User: How does this minibinder sit on its target, a DUF3783 domain-containing protein from Eubacteriales?

Target: MSFESIKNTDAHSTHPRICVVLSAFSPAELKQLKNVARLTGIGEQIIIDGSYNATKVLDLLENPSLTPVKTENISTQKAILFNNVPANRMNAFIESIKKCRIPRPLIAVVTETSIHWTIEELISNLAAERIALKNNQTTLH

Starting binder: MTPEELKALFNFAAQLESLRELNRILEREMRKLGVSEEEIREKKKIIAKRRKEYIKKWDKESEEKENQ

Co-folded model of the target and the binder:
Amino acid sequence: MSFESIKNTDAHSTHPRICVVLSAFSPAELKQLKNVARLTGIGEQIIIDGSYNATKVLDLLENPSLTPVKTENISTQKAILFNNVPANRMNAFIESIKKCRIPRPLIAVVTETSIHWTIEELISNLAAERIALKNNQTTLH
Amino acid sequence: MTPEELKALFNFAAQLESLRELNRILEREMRKLGVSEEEIREKKKIIAKRRKEYIKKWDKESEEKENQ
């Protein structure tokens, strides 16, 4: 980062690519999800499946056309992963897909921590967090 | 991050599975804006409560579509 391009915004973007990663959706779901992404201002959609389980998130973001790292386990959960997308666009996207009443996928943003994980590590972490939150009773007050 | 951007991220946080990571980011940004530790704790409780309600509603509505 040079001093000539210093910005006062605190960007927590771990990679400059503005995109949504759509993992393990069916062809019919992908057609709908890609349309919603474009309509809500998210112009790049990166499509993956379980063959990307061993691929690092950073490597995918650097080159979305990469050949996935071979893995013996192709199964994975449906996930929506946002990178460097403004929160208002993410919210509009999610509200639009919620109106389609599909079963709720895993939904996350890529962070400075998770960008260094493989897709499998990221998705497993999200699935574990979903289970942990579901099992924990949140006592208000 | 601007206060408007932080508010948008806060309102979105309940929809995310990466809540622990997002909570860390929200705390950091709230501290930069001078928000007290007590208020930060209260806002995190609000996110957790909203998340539970949001998830229940989404799952119920998707099940209703399946059963039509």

Reply: The binder's Phe12 (helix 1) and Trp58 (helix 3) meet target Ile94, its loop residue Glu17 pairs backbones with target Ile107, and helix 2 reaches target Thr113 and Glu129. All structures and binding effects here are computed, not measured. Each variant is compared with the parent sequence, the best binder so far.

User: Which way would Trp58Phe + Glu61Ala move binding?

Reply: Sharply downward, by prediction. In helix 3, Trp58 lies against target Ile94, Ile97 and Ile107, while Glu61 grazes target Arg101. The variant has no reliable pose, so neither mutation can be singled out.

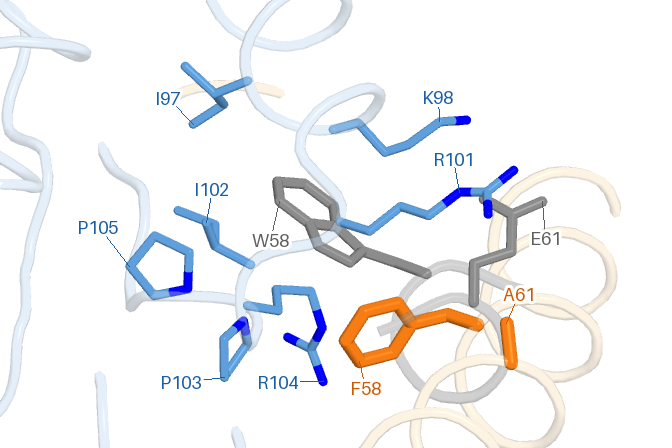
Trp58Phe + Glu61Ala overlaid on the parent's pose near target Ile97 and Arg101, with old side chains gray, new ones orange and target residues blue. Each close-up shows one of several predicted models, with close polar atoms joined by dashes; the text goes by what most predictions agree on, which may be fewer bonds.

User: Does Ile55Phe improve binding?

Reply: Yes, in the prediction. This helix 3 residue keeps target Arg104 and adds Leu133, probably because the ring spans farther. It joins the parent sequence.

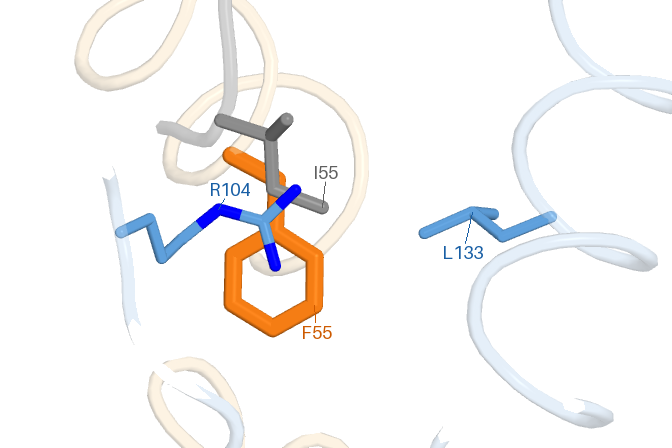
Ile55Phe with target Arg104 and Leu133.

User: How does Ala48Leu affect affinity?

Reply: Predicted affinity barely changes. Alanine in helix 3 has no stable contact, and leucine only brushes target Leu133, apparently burying little. The parent stays.

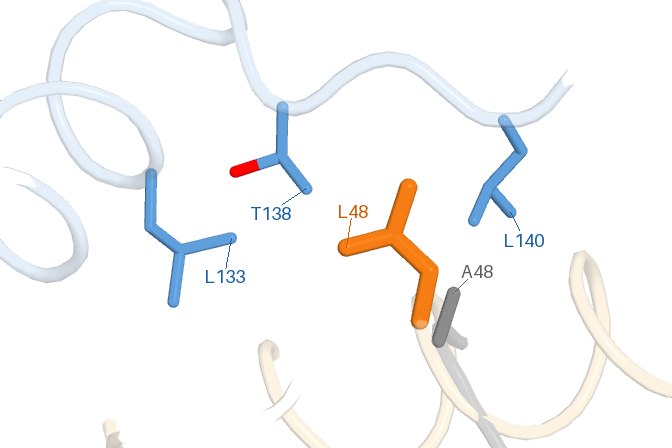
Ala48Leu near target Leu133.

User: Where does Glu21Lys + Lys56Glu take binding?

Reply: Downward, as modelled, so both are dropped. Position 21 in helix 2 loses its hydrogen bond to target Thr113 and meets Asp10 instead. Position 56 has no steady contact either way, though it could still contribute.

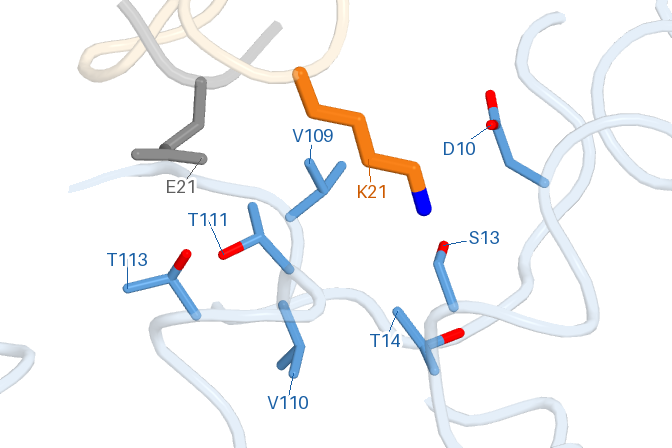
Glu21Lys near target Asp10, Thr111 and Thr113.

User: Does Gln15Lys + Ser62Phe help?

Reply: Yes, predicted binding improves, and both are kept. In helix 1, Lys15 turns a hydrogen bond with target Glu95 into a salt bridge. In helix 3, Phe62 covers target Arg101, Ile102 and Pro103, which serine only skims. Either could be responsible.

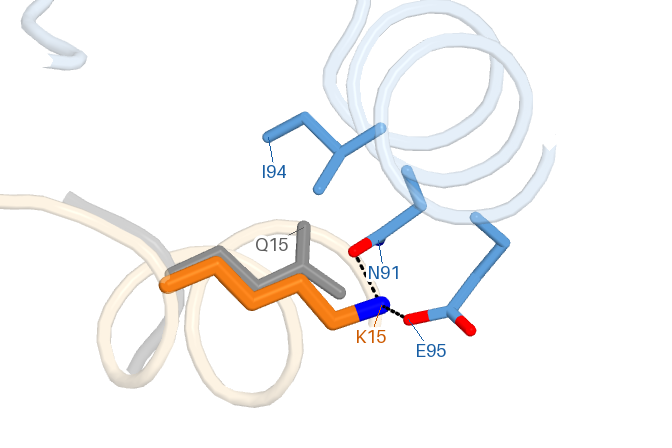
Gln15Lys with target Asn91, Ile94 and Glu95.

User: What does Leu9Phe + Arg24Glu do to affinity?

Reply: Computed affinity increases, and both carry forward. Phe9 in helix 1 rests on target Ala87 and Met90, where leucine just grazes Ala87. Position 24 in helix 2 gives up a salt bridge to target Glu112, so added packing may outweigh that loss.

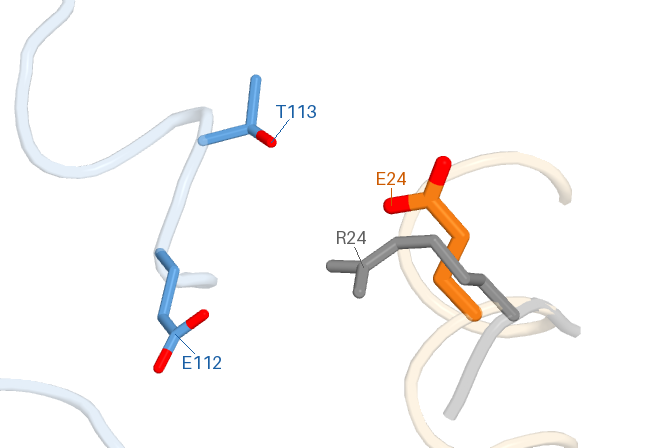
Arg24Glu near target Glu112 and Thr113.

User: Which way does Phe12Tyr shift binding?

Reply: Downward, by prediction, so it is discarded. The ring keeps target Met90 and gains Ala87 but loses Phe82, Asn91 and Ile94. A hydroxyl may suit this largely nonpolar patch poorly.

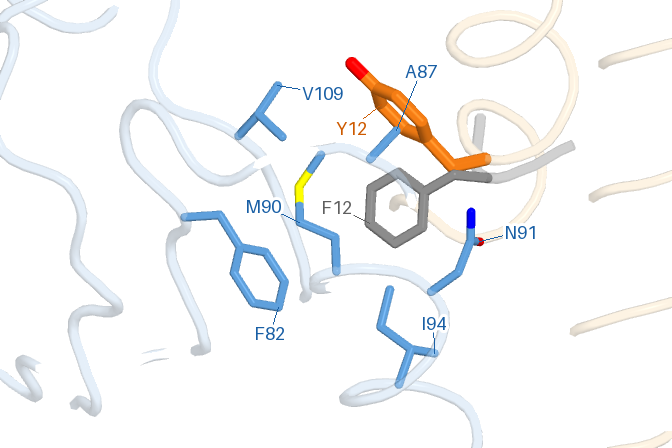
Phe12Tyr with target Phe82, Met90 and Ile94.

User: Does Glu5Lys + Glu17Lys + Leu22Val + Lys65Asp improve binding?

Reply: No, predicted binding is much worse, and the parent stands. Lys17 replaces salt bridges to target Arg104 and Arg130 with a like charge beside Arg130, a plausible cause. But Val22 also loses target Val109, and Asp65 loses hydrogen bonds to target Lys98 and Arg101. Lys5 gains a salt bridge to target Asp10.

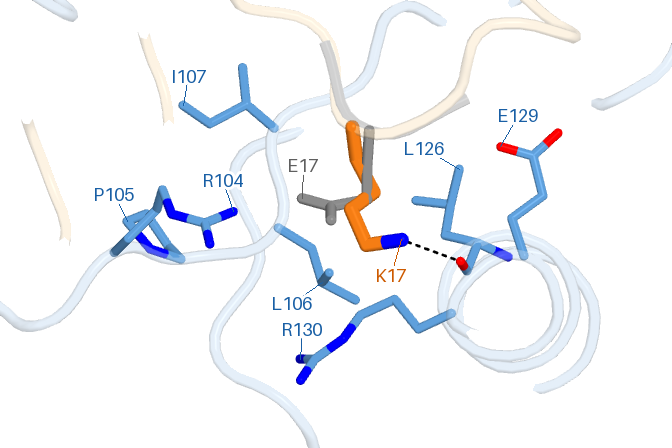
Glu17Lys with target Arg104, Ile107 and Arg130.

User: How does affinity respond to Glu5Gln + Glu21Arg?

Reply: Modelled affinity falls steeply, and neither is kept. Gln5 just brushes target Ser5, while position 21 trades target Thr111 for a hydrogen bond to Thr113. These contacts don't explain the drop.

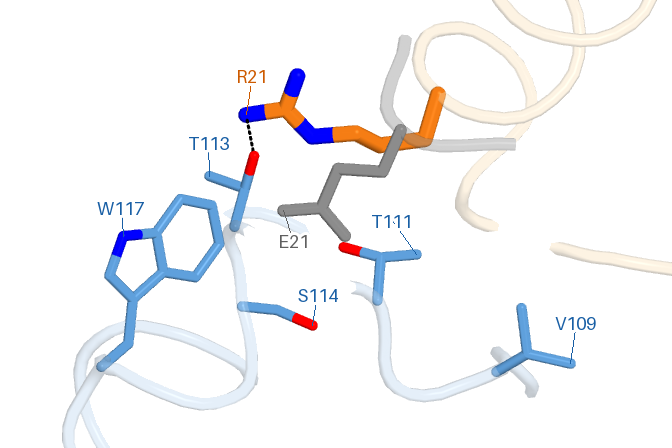
Glu21Arg near target Thr111 and Thr113.

User: In what direction does Glu5Met move binding?

Reply: Downward, as computed, so Glu5 stays. Methionine in helix 1 reaches target Asp10, where glutamate has no stable partner. Elsewhere, Phe12 loses target Phe82 and Trp58 loses target Pro105, perhaps reflecting a shifted fit.

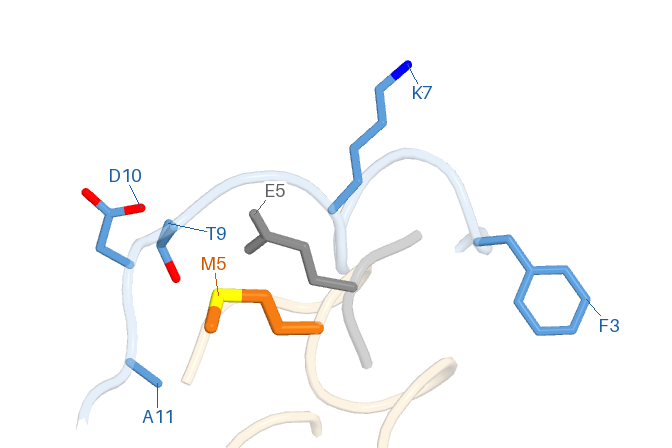
Glu5Met near target Asp10.

User: Is Glu61Val an improvement?

Reply: No, predicted binding is far weaker, and it is dropped. Only a glancing contact with target Lys98 disappears, too little to explain this. Valine's low helix propensity might unsettle helix 3.

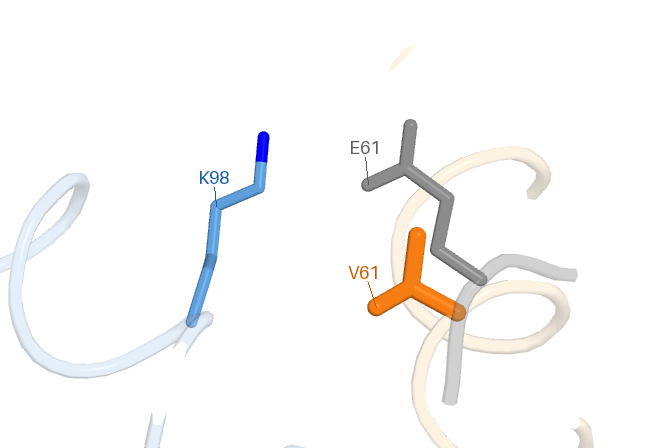
Glu61Val near target Lys98.

User: What is the effect of Ala8Val + Trp58Tyr on affinity?

Reply: A large predicted decrease, so the parent remains. Val8 sits more fully on target Ala87 and Asn88. Tyr58 hydrogen-bonds to the backbone of target Ile102 but loses Ile94, Ile97, Pro105 and Ile107. That hydrophobic pocket probably needs the larger ring, though this pair cannot prove it.

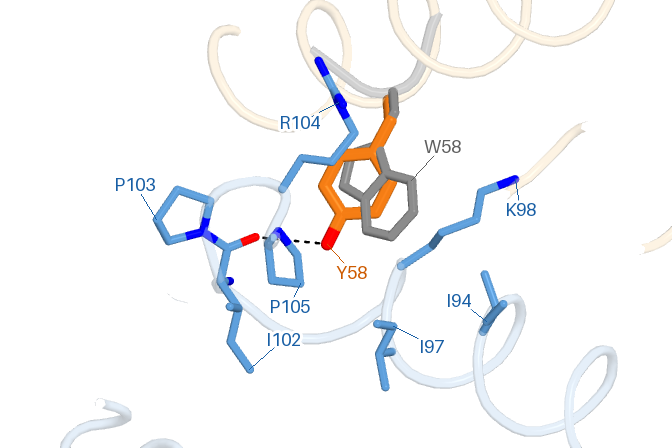
Trp58Tyr with target Ile94, Ile97 and Ile102.

User: Which way does Phe12Val + Ser18Gly + Glu21Leu + Ala48Leu move binding?

Reply: Upward, by prediction, and all four enter the parent sequence. Val12 gives up target Phe82 and Ile94 but gains Ala87. Loop residue Gly18 and its neighbours Leu19 and Arg20 form backbone hydrogen bonds to target Glu129, perhaps helped by glycine's flexibility. Leu21 moves from target Thr111 to Thr113 and Trp117, and Leu48 grazes target Leu133. No single mutation can take the credit.

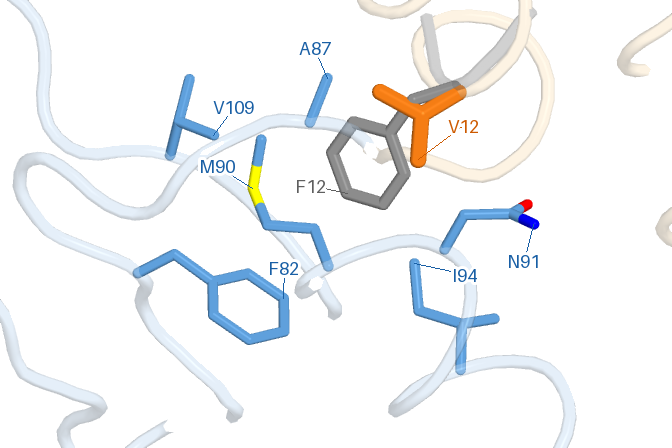
Phe12Val with target Ala87, Met90 and Asn91.

User: Does Leu21Lys + Lys52Glu strengthen binding?

Reply: No, it is predicted to be roughly neutral, leaving the parent unchanged. Lys21 exchanges packing on target Trp117 for a salt bridge to Glu112 and a hydrogen bond to Thr113, possibly an even trade. Position 52 touches target Gln137 either way.

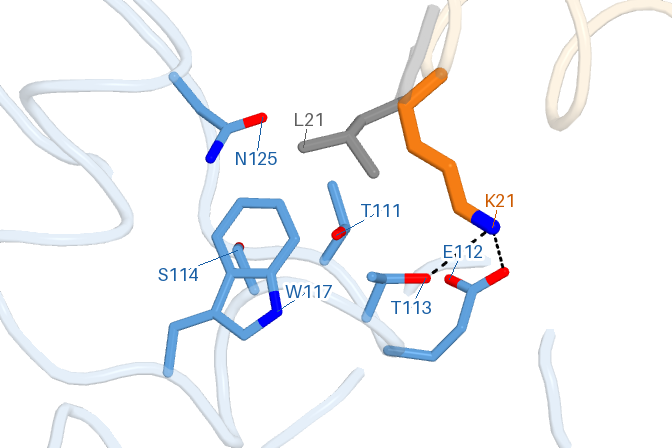
Leu21Lys with target Glu112, Thr113 and Trp117.

User: How does Phe62Trp affect affinity?

Reply: There is no discernible computed effect, so Phe62 stays. Both rings cover target Arg101, Ile102 and Pro103, suggesting that phenylalanine is large enough.

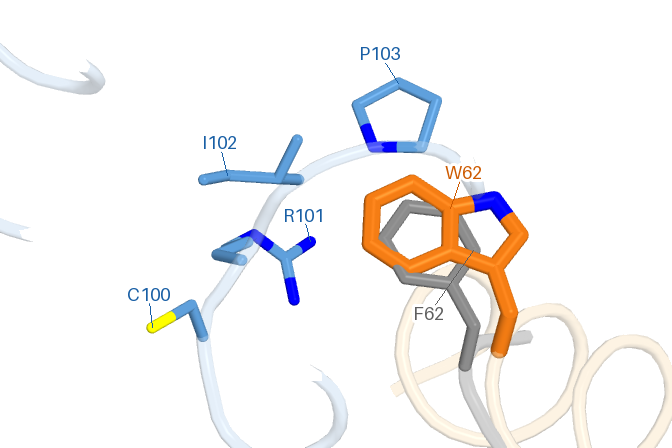
Phe62Trp against target Arg101, Ile102 and Pro103.

User: Where would Lys15Gly + Gly18Ser move binding?

Reply: Downward, as modelled, and neither is kept. Gly15 loses the bonds to target Asn91 and Glu95, while position 18 and Arg20 lose their backbone hydrogen bonds to target Glu129. Either loss could matter.

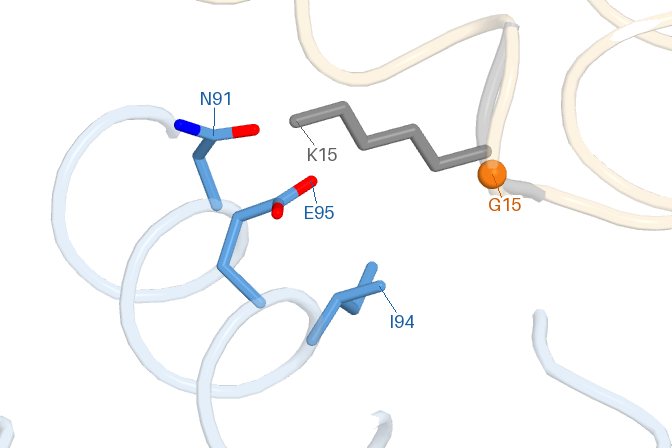
Lys15Gly near target Asn91, Ile94 and Glu95.

User: Does Lys15Glu + Leu19Phe + Leu22Tyr + Phe62Leu improve binding?

Reply: No, predicted binding is far worse, and the parent holds. Glu15 pairs with target Lys98 but puts a like charge beside Glu95. Phe19 loses target Leu133, Leu62 keeps only target Pro103, and position 22 still just grazes target Val109. Repulsion and lost packing may both contribute.

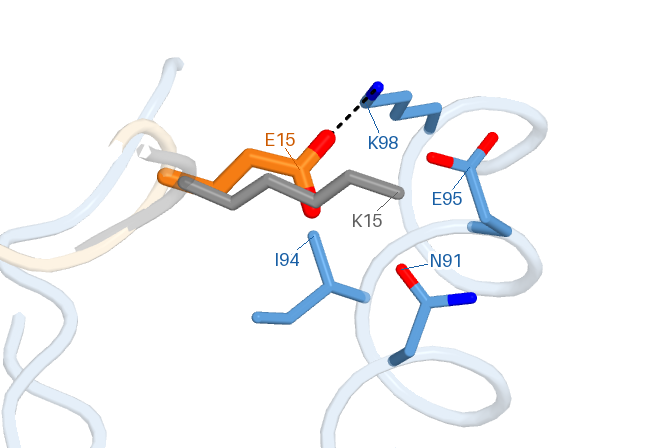
Lys15Glu with target Glu95 and Lys98.

User: What does Arg51Gln + Lys60Glu do to affinity?

Reply: Little, by prediction, so the parent stays. In helix 3, position 51 stops brushing target Arg130 and still skims Leu133, while position 60 has no steady contact. Both seem peripheral.

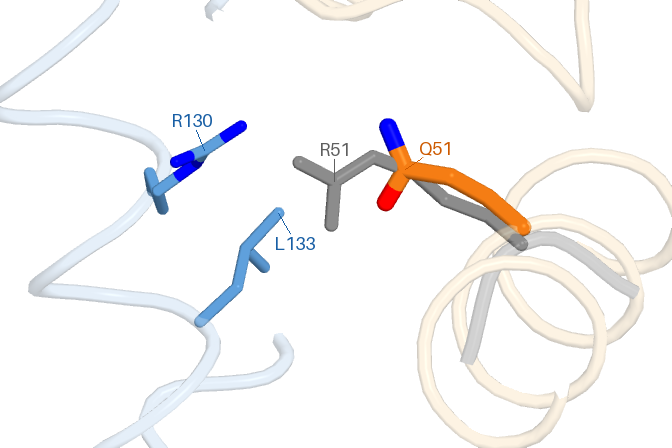
Arg51Gln near target Arg130 and Leu133.

User: Which design is best overall?

Reply: The one carrying Leu9Phe + Phe12Val + Gln15Lys + Ser18Gly + Glu21Leu + Arg24Glu + Ala48Leu + Ile55Phe + Ser62Phe. It has a confidently modelled interface and is predicted to bind far better than the starting design.

Final binder: MTPEELKAFFNVAAKLEGLRLLNEILEREMRKLGVSEEEIREKKKIILKRRKEYFKKWDKEFEEKENQ

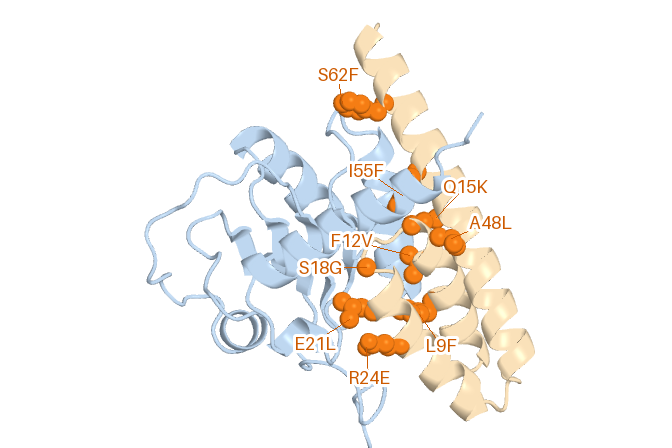
The final complex, with the target pale blue, the binder pale orange and side chains that differ from the start as orange spheres.

User: What does this target want from a binder?

Reply: The predictions favor nonpolar packing flanked by matched charges. On helix 3, they favor Trp58 against target Ile94, Ile97 and Ile107, Phe55 on target Arg104, and an aromatic ring at 62 over target Arg101 to Pro103. On helix 1, they favor nonpolar residues at 9 and 12 near target Met90, and Lys15 beside target Glu95. In the loop, they favor Glu17 between target Arg104 and Arg130, and Gly18 offering its backbone to target Glu129. Position 21 appears to accept leucine or lysine in the final setting. Apart from Phe55, these gains come from combined mutations, so individual roles are inferred.

The predictions argue against smaller rings at 58, tyrosine at 12 and charge reversals at 15 or 17. They also disfavor replacing Glu5 or Glu61, although neither makes much contact with the target.